# Mutating an antibody Fv against the XisI protein

Target, the XisI protein of Cyanophyceae: METITYQQLIKDIIENYAHKHPQDNDIETQIVCDTINNHYLLLYVGWQGEKQIYGCPIHVDIKDNKFWIQRDLTEQGIASQLLESGVSKENIVLGFRSPFNRKFTDFATP

Starting antibody Fv: VH: QVQLVESGGGVVRPGRSLRLSCAASGFTFKYYGMNWVRQAPGKGLEWVAYISSDGSSTYYRDSVKGRFTISRDDSKNTLYLQMNSLRTEDTAVYYCARAANYQFSDKPKPSALGVWGLGTTVTVSS VL: DIVMTQSPLSLSVTPGEPASISCRSSQSLEVEPDISALDWYLQKPGHSPQLLIYLASYRASGVPDRFSGSGSGTEYTLKISRVEAEDVGVYYCMQALQYPPTFGQGTKLEIK

The site centers on target residues Arg71 to Gly77, where hydrophobic Leu73 lies near acidic Glu75. Around them are the target's helical Ser80, Leu83 and Glu84, a patch containing Phe96, Arg97, Ser98 and Asn101, and a stretch from Tyr17 to Asp24.

Numbering is sequential along each chain and follows no antibody scheme. All structures and binding effects here are model predictions, not experimental findings. Each mutant is compared with the parent sequence, meaning the best design so far.

## 1. Light-chain Arg59Lys/Ser61Phe

In CDR-L2, Arg59 hydrogen-bonds to the backbone of target Pro22, and the Ser61 backbone to target His21. Is this mutant a stronger binder?

No, it is predicted to bind about as well, and the parent sequence stays. Lys59 only grazes the target, while Phe61 rests against target Lys20. New packing may offset the lost bonds.

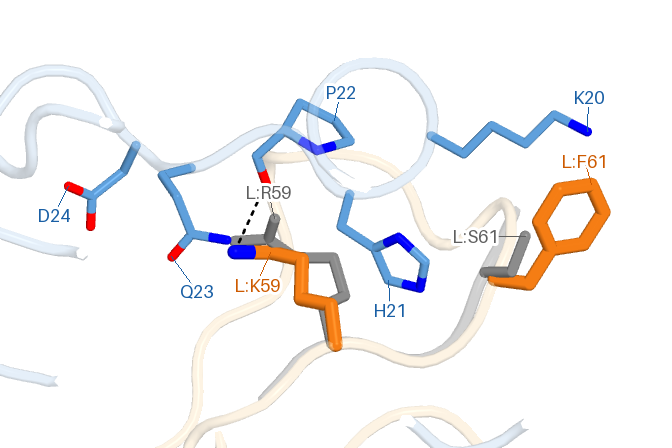
Light-chain Arg59Lys/Ser61Phe near target Lys20 to Asp24, with old side chains gray, new ones orange and target residues blue. In every panel, a dashed line is a polar contact in that particular model; the discussion ignores those that don't recur across predictions.

## 2. Light-chain Leu55Glu/Ser61Arg

Leu55, also in CDR-L2, lies against target Leu73, and Ser61 bonds to target His21. Does this pair improve binding, or is it a liability?

It's a predicted liability and is dropped. Glu55 loses the hydrophobic contact, and Arg61 brings positive charge close to target Lys20. Either could be costly.

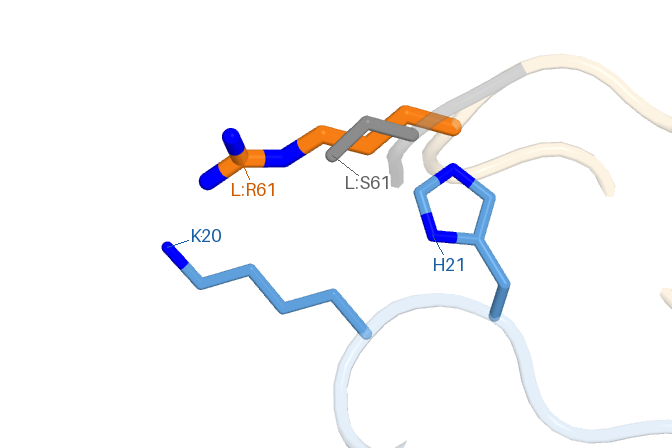
Light-chain Ser61Arg beside target Lys20 and His21.

## 3. Heavy-chain Ala100Leu/Gln103Asn

In CDR-H3, Ala100 touches target Glu75, while Gln103 meets target Phe96 and hydrogen-bonds to Arg97. Is this pair likely to make the binder stickier?

Yes, it is predicted to be stickier and becomes the parent sequence. Leu100 still touches Glu75. Asn103 keeps Phe96 and trades the Arg97 bond for a backbone-to-backbone bond with target Asp72. The shorter side chain may let the backbones pair, though the larger leucine could also contribute.

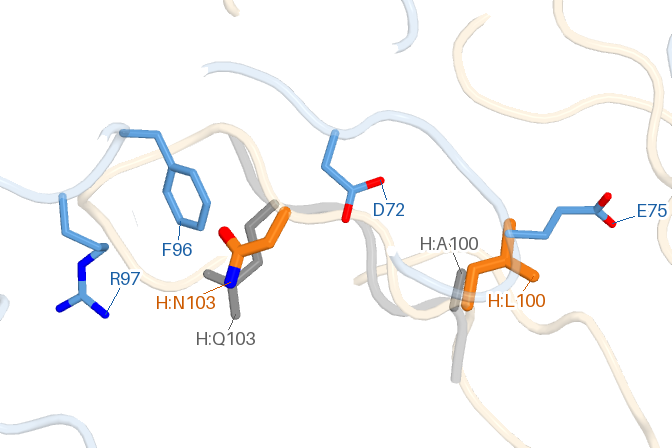
Heavy-chain Ala100Leu/Gln103Asn with target Asp72, Glu75, Phe96 and Arg97.

## 4. Heavy-chain Asn101Thr/Tyr102Phe/Asn103Arg/Asp106Ser

Asn101, Tyr102 and Asn103 pair their backbones with target Glu75, Thr74 and Asp72, and Asp106 forms a salt bridge with target Arg97. Is this mutant worse at binding than the parent sequence?

Yes, it is computed to be far worse. All those bonds disappear, and Phe102 moves from target Leu73 toward Ala79 and Phe107. The loop seems to lose its alignment, with no single mutation clearly responsible.

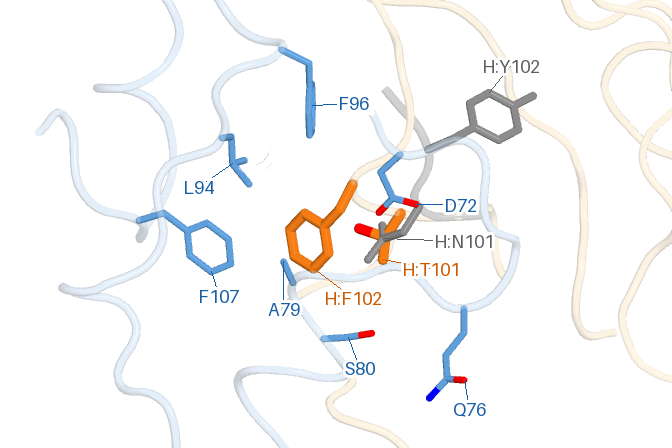
Heavy-chain Asn101Thr/Tyr102Phe near target Gln76, Ala79 and Phe107, with the old binder overlaid on the new pose.

## 5. Heavy-chain Asn103Leu/Asp106Asn and light-chain Arg59Asn/Ala60Asn

Asn103 contacts target Asp72 and Phe96, and Asp106 engages target Arg97, Ser98 and Asn101. Both light-chain residues hardly reach the target. Is this mutant a stronger binder?

No, it's predicted to be much weaker. Leu103 preserves the backbone bond and the light-chain pair remains peripheral, but neutral Asn106 cannot form the salt bridge. That lost charge is a plausible contributor.

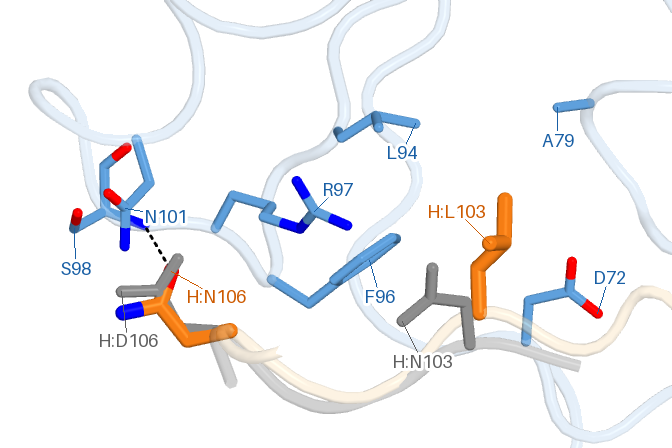
Heavy-chain Asn103Leu/Asp106Asn with target Asp72, Phe96, Arg97 and Asn101.

## 6. Heavy-chain Leu100Asp/Asn101Leu/Tyr102Trp and light-chain Ile35Pro

The three heavy-chain residues line target Leu73 to Gln76, and Ile35 in CDR-L1 touches target Arg71 and Leu73. Do these mutations help binding, or hurt it?

They hurt predicted binding badly. Asp100 puts an acid against target Glu75, Trp102 leaves target Leu73 for Ala79 and Phe107, and heavy-chain Asn103 loses its backbone bond. Repulsion and excess bulk may both disturb the loop.

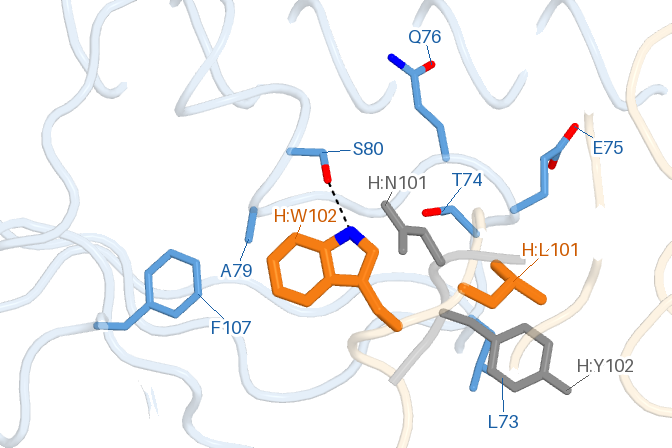
Heavy-chain Asn101Leu/Tyr102Trp near target Leu73, Glu75, Ala79 and Phe107.

## 7. Heavy-chain Ser105Thr/Lys109Leu

In CDR-H3, Ser105 brushes target Phe96 and Arg97, and Lys109 has no lasting target contact. Is this pair likely to make the binder stickier?

Yes, the mutant is expected to be stickier, and both mutations are carried forward. Thr105 only skims Phe96, and Leu109 stays off the target, so their contacts don't explain the gain. An indirect effect is possible, since light-chain Tyr54 gains a hydrogen bond to target Glu75.

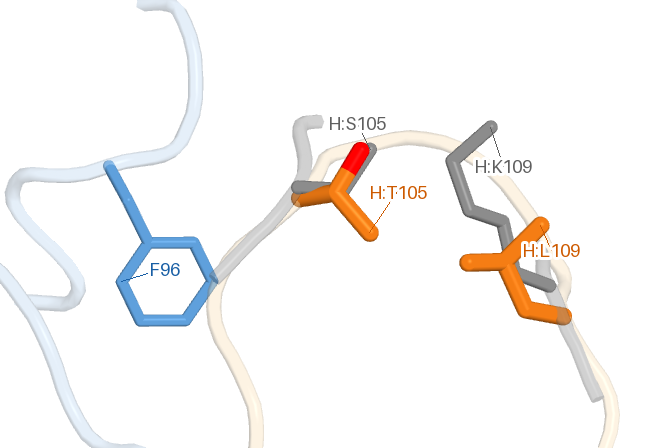
Heavy-chain Ser105Thr/Lys109Leu with target Phe96.

## 8. Light-chain Tyr58Leu/Ala96Ser

Tyr58 in CDR-L2 sits against target Tyr44, Pro57 and Leu73, while Ala96 in CDR-L3 has no steady partner on the target. Is this mutant worse at binding than the parent sequence?

No, it is modelled as equivalent, and the parent sequence stays. Leu58 retains Tyr44 and Leu73, and Ser96 adds no contact. A smaller hydrophobic residue apparently suffices at position 58.

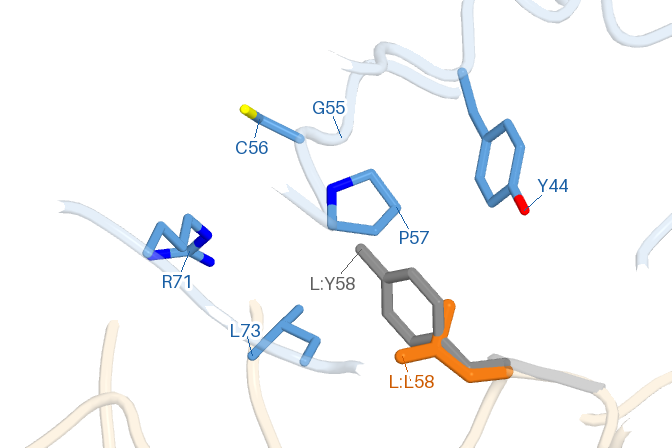
Light-chain Tyr58Leu beside target Tyr44, Pro57 and Leu73.

## 9. Heavy-chain Tyr102His/Phe104Ile

Both of these CDR-H3 rings press against target Leu73. Is the mutant a stronger binder?

No, it's a weaker binder in the prediction. His102 and Ile104 still reach Leu73, and the backbone bond to target Thr74 survives. The smaller side chains may cover the leucine less fully.

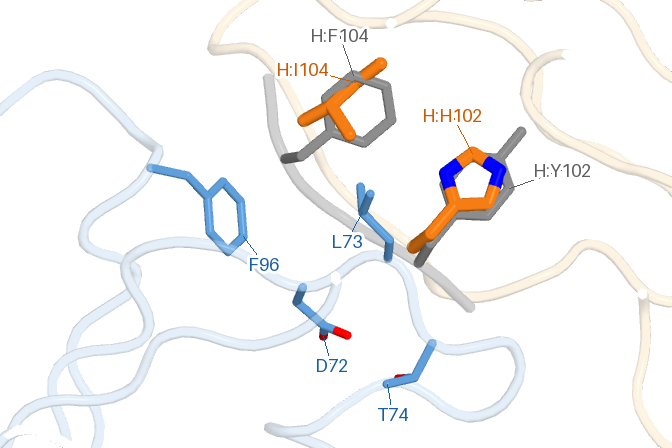
Heavy-chain Tyr102His/Phe104Ile around target Leu73 and Thr74.

## 10. Heavy-chain Thr28Ala/Tyr31Ser/Phe104Met and light-chain Ile35Met

In CDR-H1, Thr28 hydrogen-bonds to target Glu84, and Tyr31 lies across target Ser80, Leu83 and Glu84. Phe104 and Ile35 both touch target Leu73. Does this set improve binding, or is it a liability?

It's a large predicted liability. Both methionines reach Leu73, but Ala28 and Ser31 scarcely meet the helix. Losing that hold probably contributes.

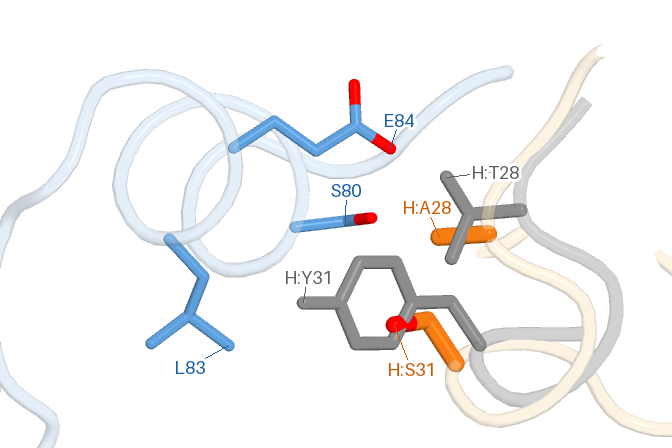
Heavy-chain Thr28Ala/Tyr31Ser facing target Ser80, Leu83 and Glu84.

## 11. Heavy-chain Asn103Tyr and light-chain Tyr58Phe

Asn103 contacts target Asp72 and Phe96, and Tyr58 contacts target Tyr44, Pro57 and Leu73. Is this pair likely to make the binder stickier?

No, it is expected to be far less sticky. Tyr103 adds contacts with target Leu94 and Arg97, but heavy-chain Asp106 and light-chain Tyr54 each lose a hydrogen bond. Phe58 keeps only Leu73. Because position 58 tolerates leucine, bulk at 103 is the likelier cause.

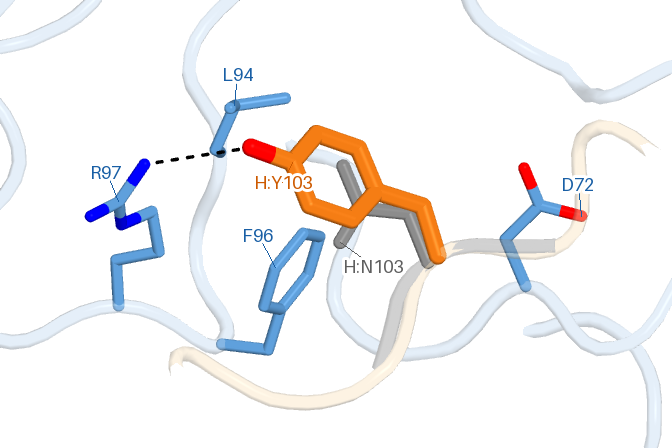
Heavy-chain Asn103Tyr among target Asp72, Leu94, Phe96 and Arg97.

## 12. Heavy-chain Phe104Leu and light-chain Arg59His

Phe104 covers target Leu73, and Arg59 bonds to the backbone of target Pro22. Is this mutant worse at binding than the parent sequence?

Yes, it is predicted to be worse. His59 makes a backbone bond to target His21, but Leu104 hardly reaches Leu73, and heavy-chain Asp106 loses its salt bridge. Looser packing around Leu73 may be responsible.

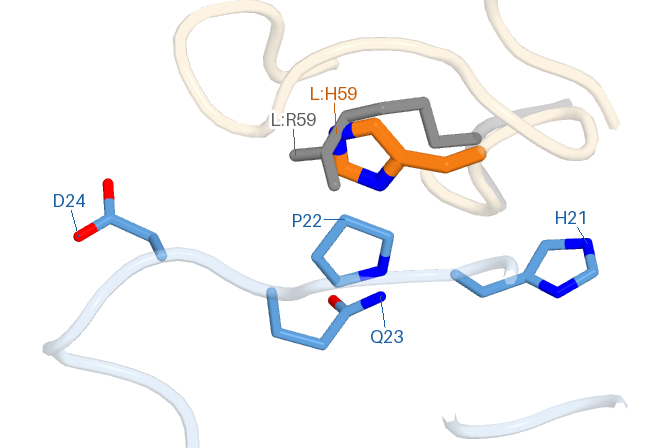
Light-chain Arg59His beside target His21 to Asp24.

## 13. Heavy-chain Asn101Ser/Asn103Tyr and light-chain Tyr54Leu/Ser61Thr

The asparagines pair with the target backbone. Framework Tyr54 hydrogen-bonds to target Tyr17, Leu73 and Glu75, and Ser61 to target His21 and Glu75. Is this mutant a stronger binder?

No, its computed binding is weaker. Thr61 adds hydrogen bonds, but Leu54 makes none, and heavy-chain positions 101 to 103 lose their backbone pairing. Gains at the edge seem unable to repay losses at the center.

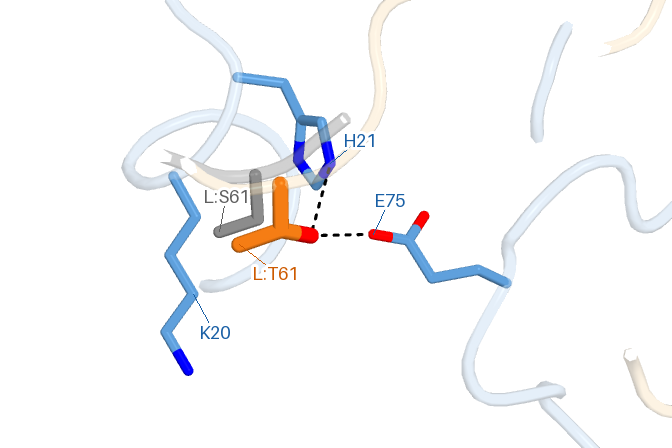
Light-chain Ser61Thr with target Lys20, His21 and Glu75.

## 14. Heavy-chain Thr28Asn/Leu100Gly/Asn101Pro/Thr105Val

Thr28 bonds to target Glu84, Leu100 and Asn101 hold target Glu75, and Thr105 skims target Phe96. Do these mutations improve binding, or are they a liability?

They are a severe liability in the model. Asn28, Gly100 and Val105 make only glancing contact. Pro101 touches target Gln76 and Gly77 but loses the Glu75 bond, plausibly because proline has no backbone NH to donate.

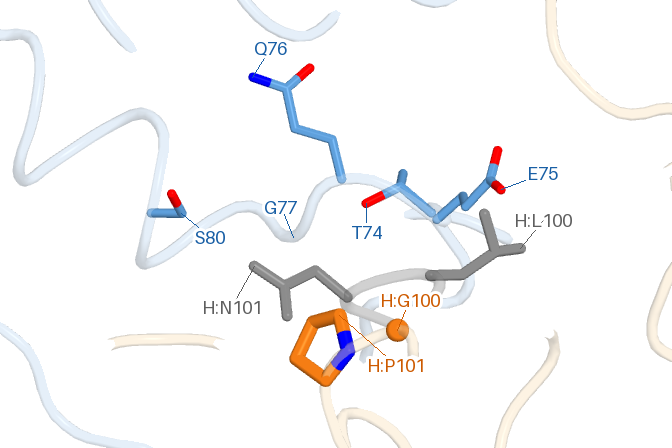
Heavy-chain Leu100Gly/Asn101Pro along target Thr74 to Gly77.

## 15. Heavy-chain Phe104Gly and light-chain Ile35Gly

Both residues flank target Leu73, and Ile35 also meets target Arg71. Is this pair likely to make the binder stickier?

No, it is predicted to be less sticky. Gly104 makes little contact, and Gly35 none that lasts. Removing both side chains probably leaves Leu73 more exposed and may loosen the loops.

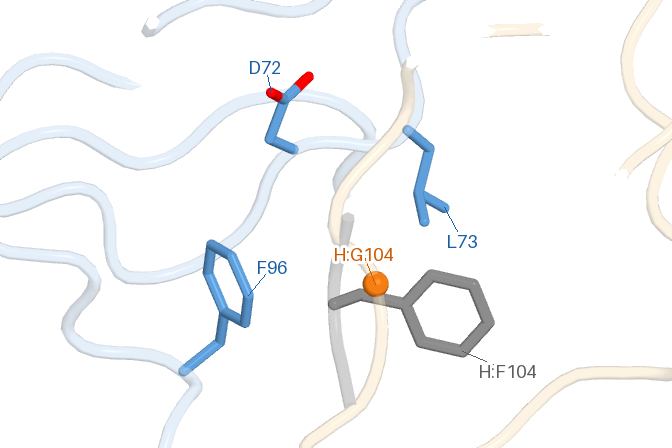
Heavy-chain Phe104Gly near target Asp72, Leu73 and Phe96.

## 16. Light-chain Asp34Tyr/Ser61Tyr

Asp34 in CDR-L1 forms a salt bridge with target Arg71, and Ser61 bonds to target His21 and Glu75. Is this mutant worse at binding than the parent sequence?

No, predicted binding is equivalent, and the parent sequence stays. Tyr34 lets go of Arg71, but light-chain Glu32 takes over the bridge, which may compensate. Tyr61 keeps the Glu75 bond and leans on target Lys20.

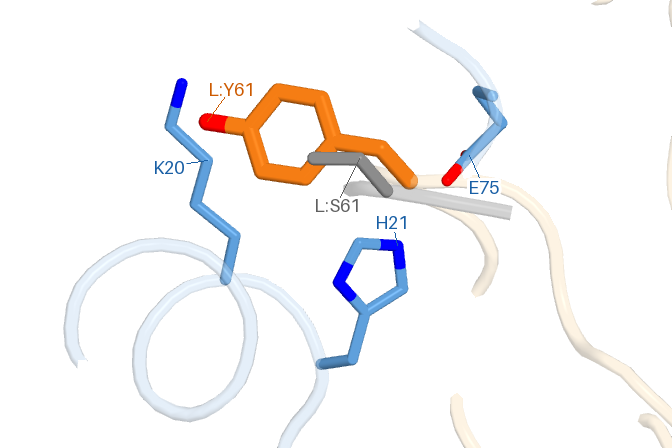
Light-chain Ser61Tyr beside target Lys20, His21 and Glu75.

## 17. Light-chain Pro33Glu/Tyr58Leu/Ala96Ser/Pro101Leu

Tyr58 touches target Tyr44, Pro57 and Leu73. Pro33 in CDR-L1, like Ala96 and Pro101 in CDR-L3, has no lasting target contact. Is this mutant a stronger binder?

Yes, it is predicted to be stronger and becomes the parent sequence. Leu58 touches Leu73, and the other three stay off the target, so contacts don't explain the gain. Tyr58Leu/Ala96Ser alone is neutral, which suggests that one or both proline replacements matter, perhaps through loop shape.

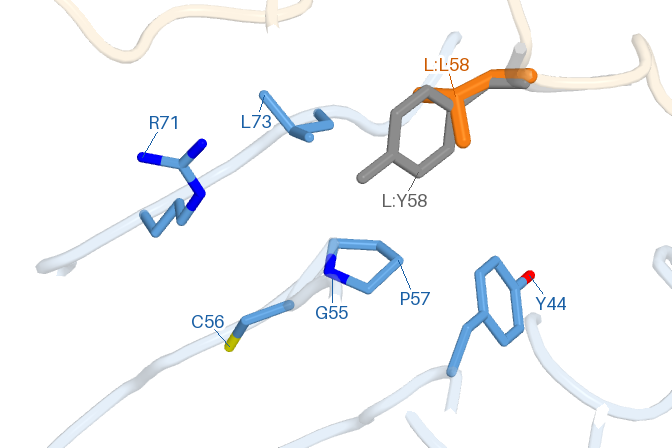
Light-chain Tyr58Leu with target Tyr44, Pro57, Arg71 and Leu73.

## Which design comes out best?

Mutant 17 does, with a confidently modelled interface and far better predicted binding than the start. It carries heavy-chain Ala100Leu/Gln103Asn/Ser105Thr/Lys109Leu and light-chain Pro33Glu/Tyr58Leu/Ala96Ser/Pro101Leu.

Final sequence: VH: QVQLVESGGGVVRPGRSLRLSCAASGFTFKYYGMNWVRQAPGKGLEWVAYISSDGSSTYYRDSVKGRFTISRDDSKNTLYLQMNSLRTEDTAVYYCARALNYNFTDKPLPSALGVWGLGTTVTVSS VL: DIVMTQSPLSLSVTPGEPASISCRSSQSLEVEEDISALDWYLQKPGHSPQLLIYLASLRASGVPDRFSGSGSGTEYTLKISRVEAEDVGVYYCMQSLQYPLTFGQGTKLEIK

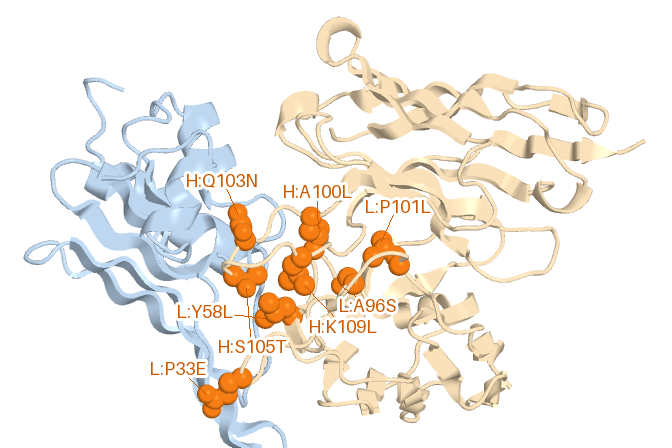
The final complex, with the target pale blue, the binder pale orange and side chains that differ from the start as orange spheres.

## What does this target want from a binder?

The predictions favor a CDR-H3 whose Asn101, Tyr102 and Asn103 pair with the target backbone at Glu75, Thr74 and Asp72. They also favor hydrophobic cover for target Leu73, from aromatic heavy-chain Tyr102 and Phe104 together with light-chain Ile35, Leu55 and Leu58.

Around that core, the favored designs keep acidic heavy-chain Asp106 by target Arg97, and heavy-chain Thr28 and Tyr31 on the helix at target Glu84. Heavy-chain Leu100 and hydrogen-bonding light-chain Tyr54 meet target Glu75, and a light-chain acid at 32 or 34 meets target Arg71. Light-chain position 61 appears more forgiving.

The predictions disfavor shrinking heavy-chain Phe104 or Tyr31, replacing heavy-chain Asn101 or Tyr102, enlarging heavy-chain Asn103, neutralizing heavy-chain Asp106, and placing like charges beside target Glu75 or Lys20. Every mutant combines mutations, so these preferences for individual positions remain inferences.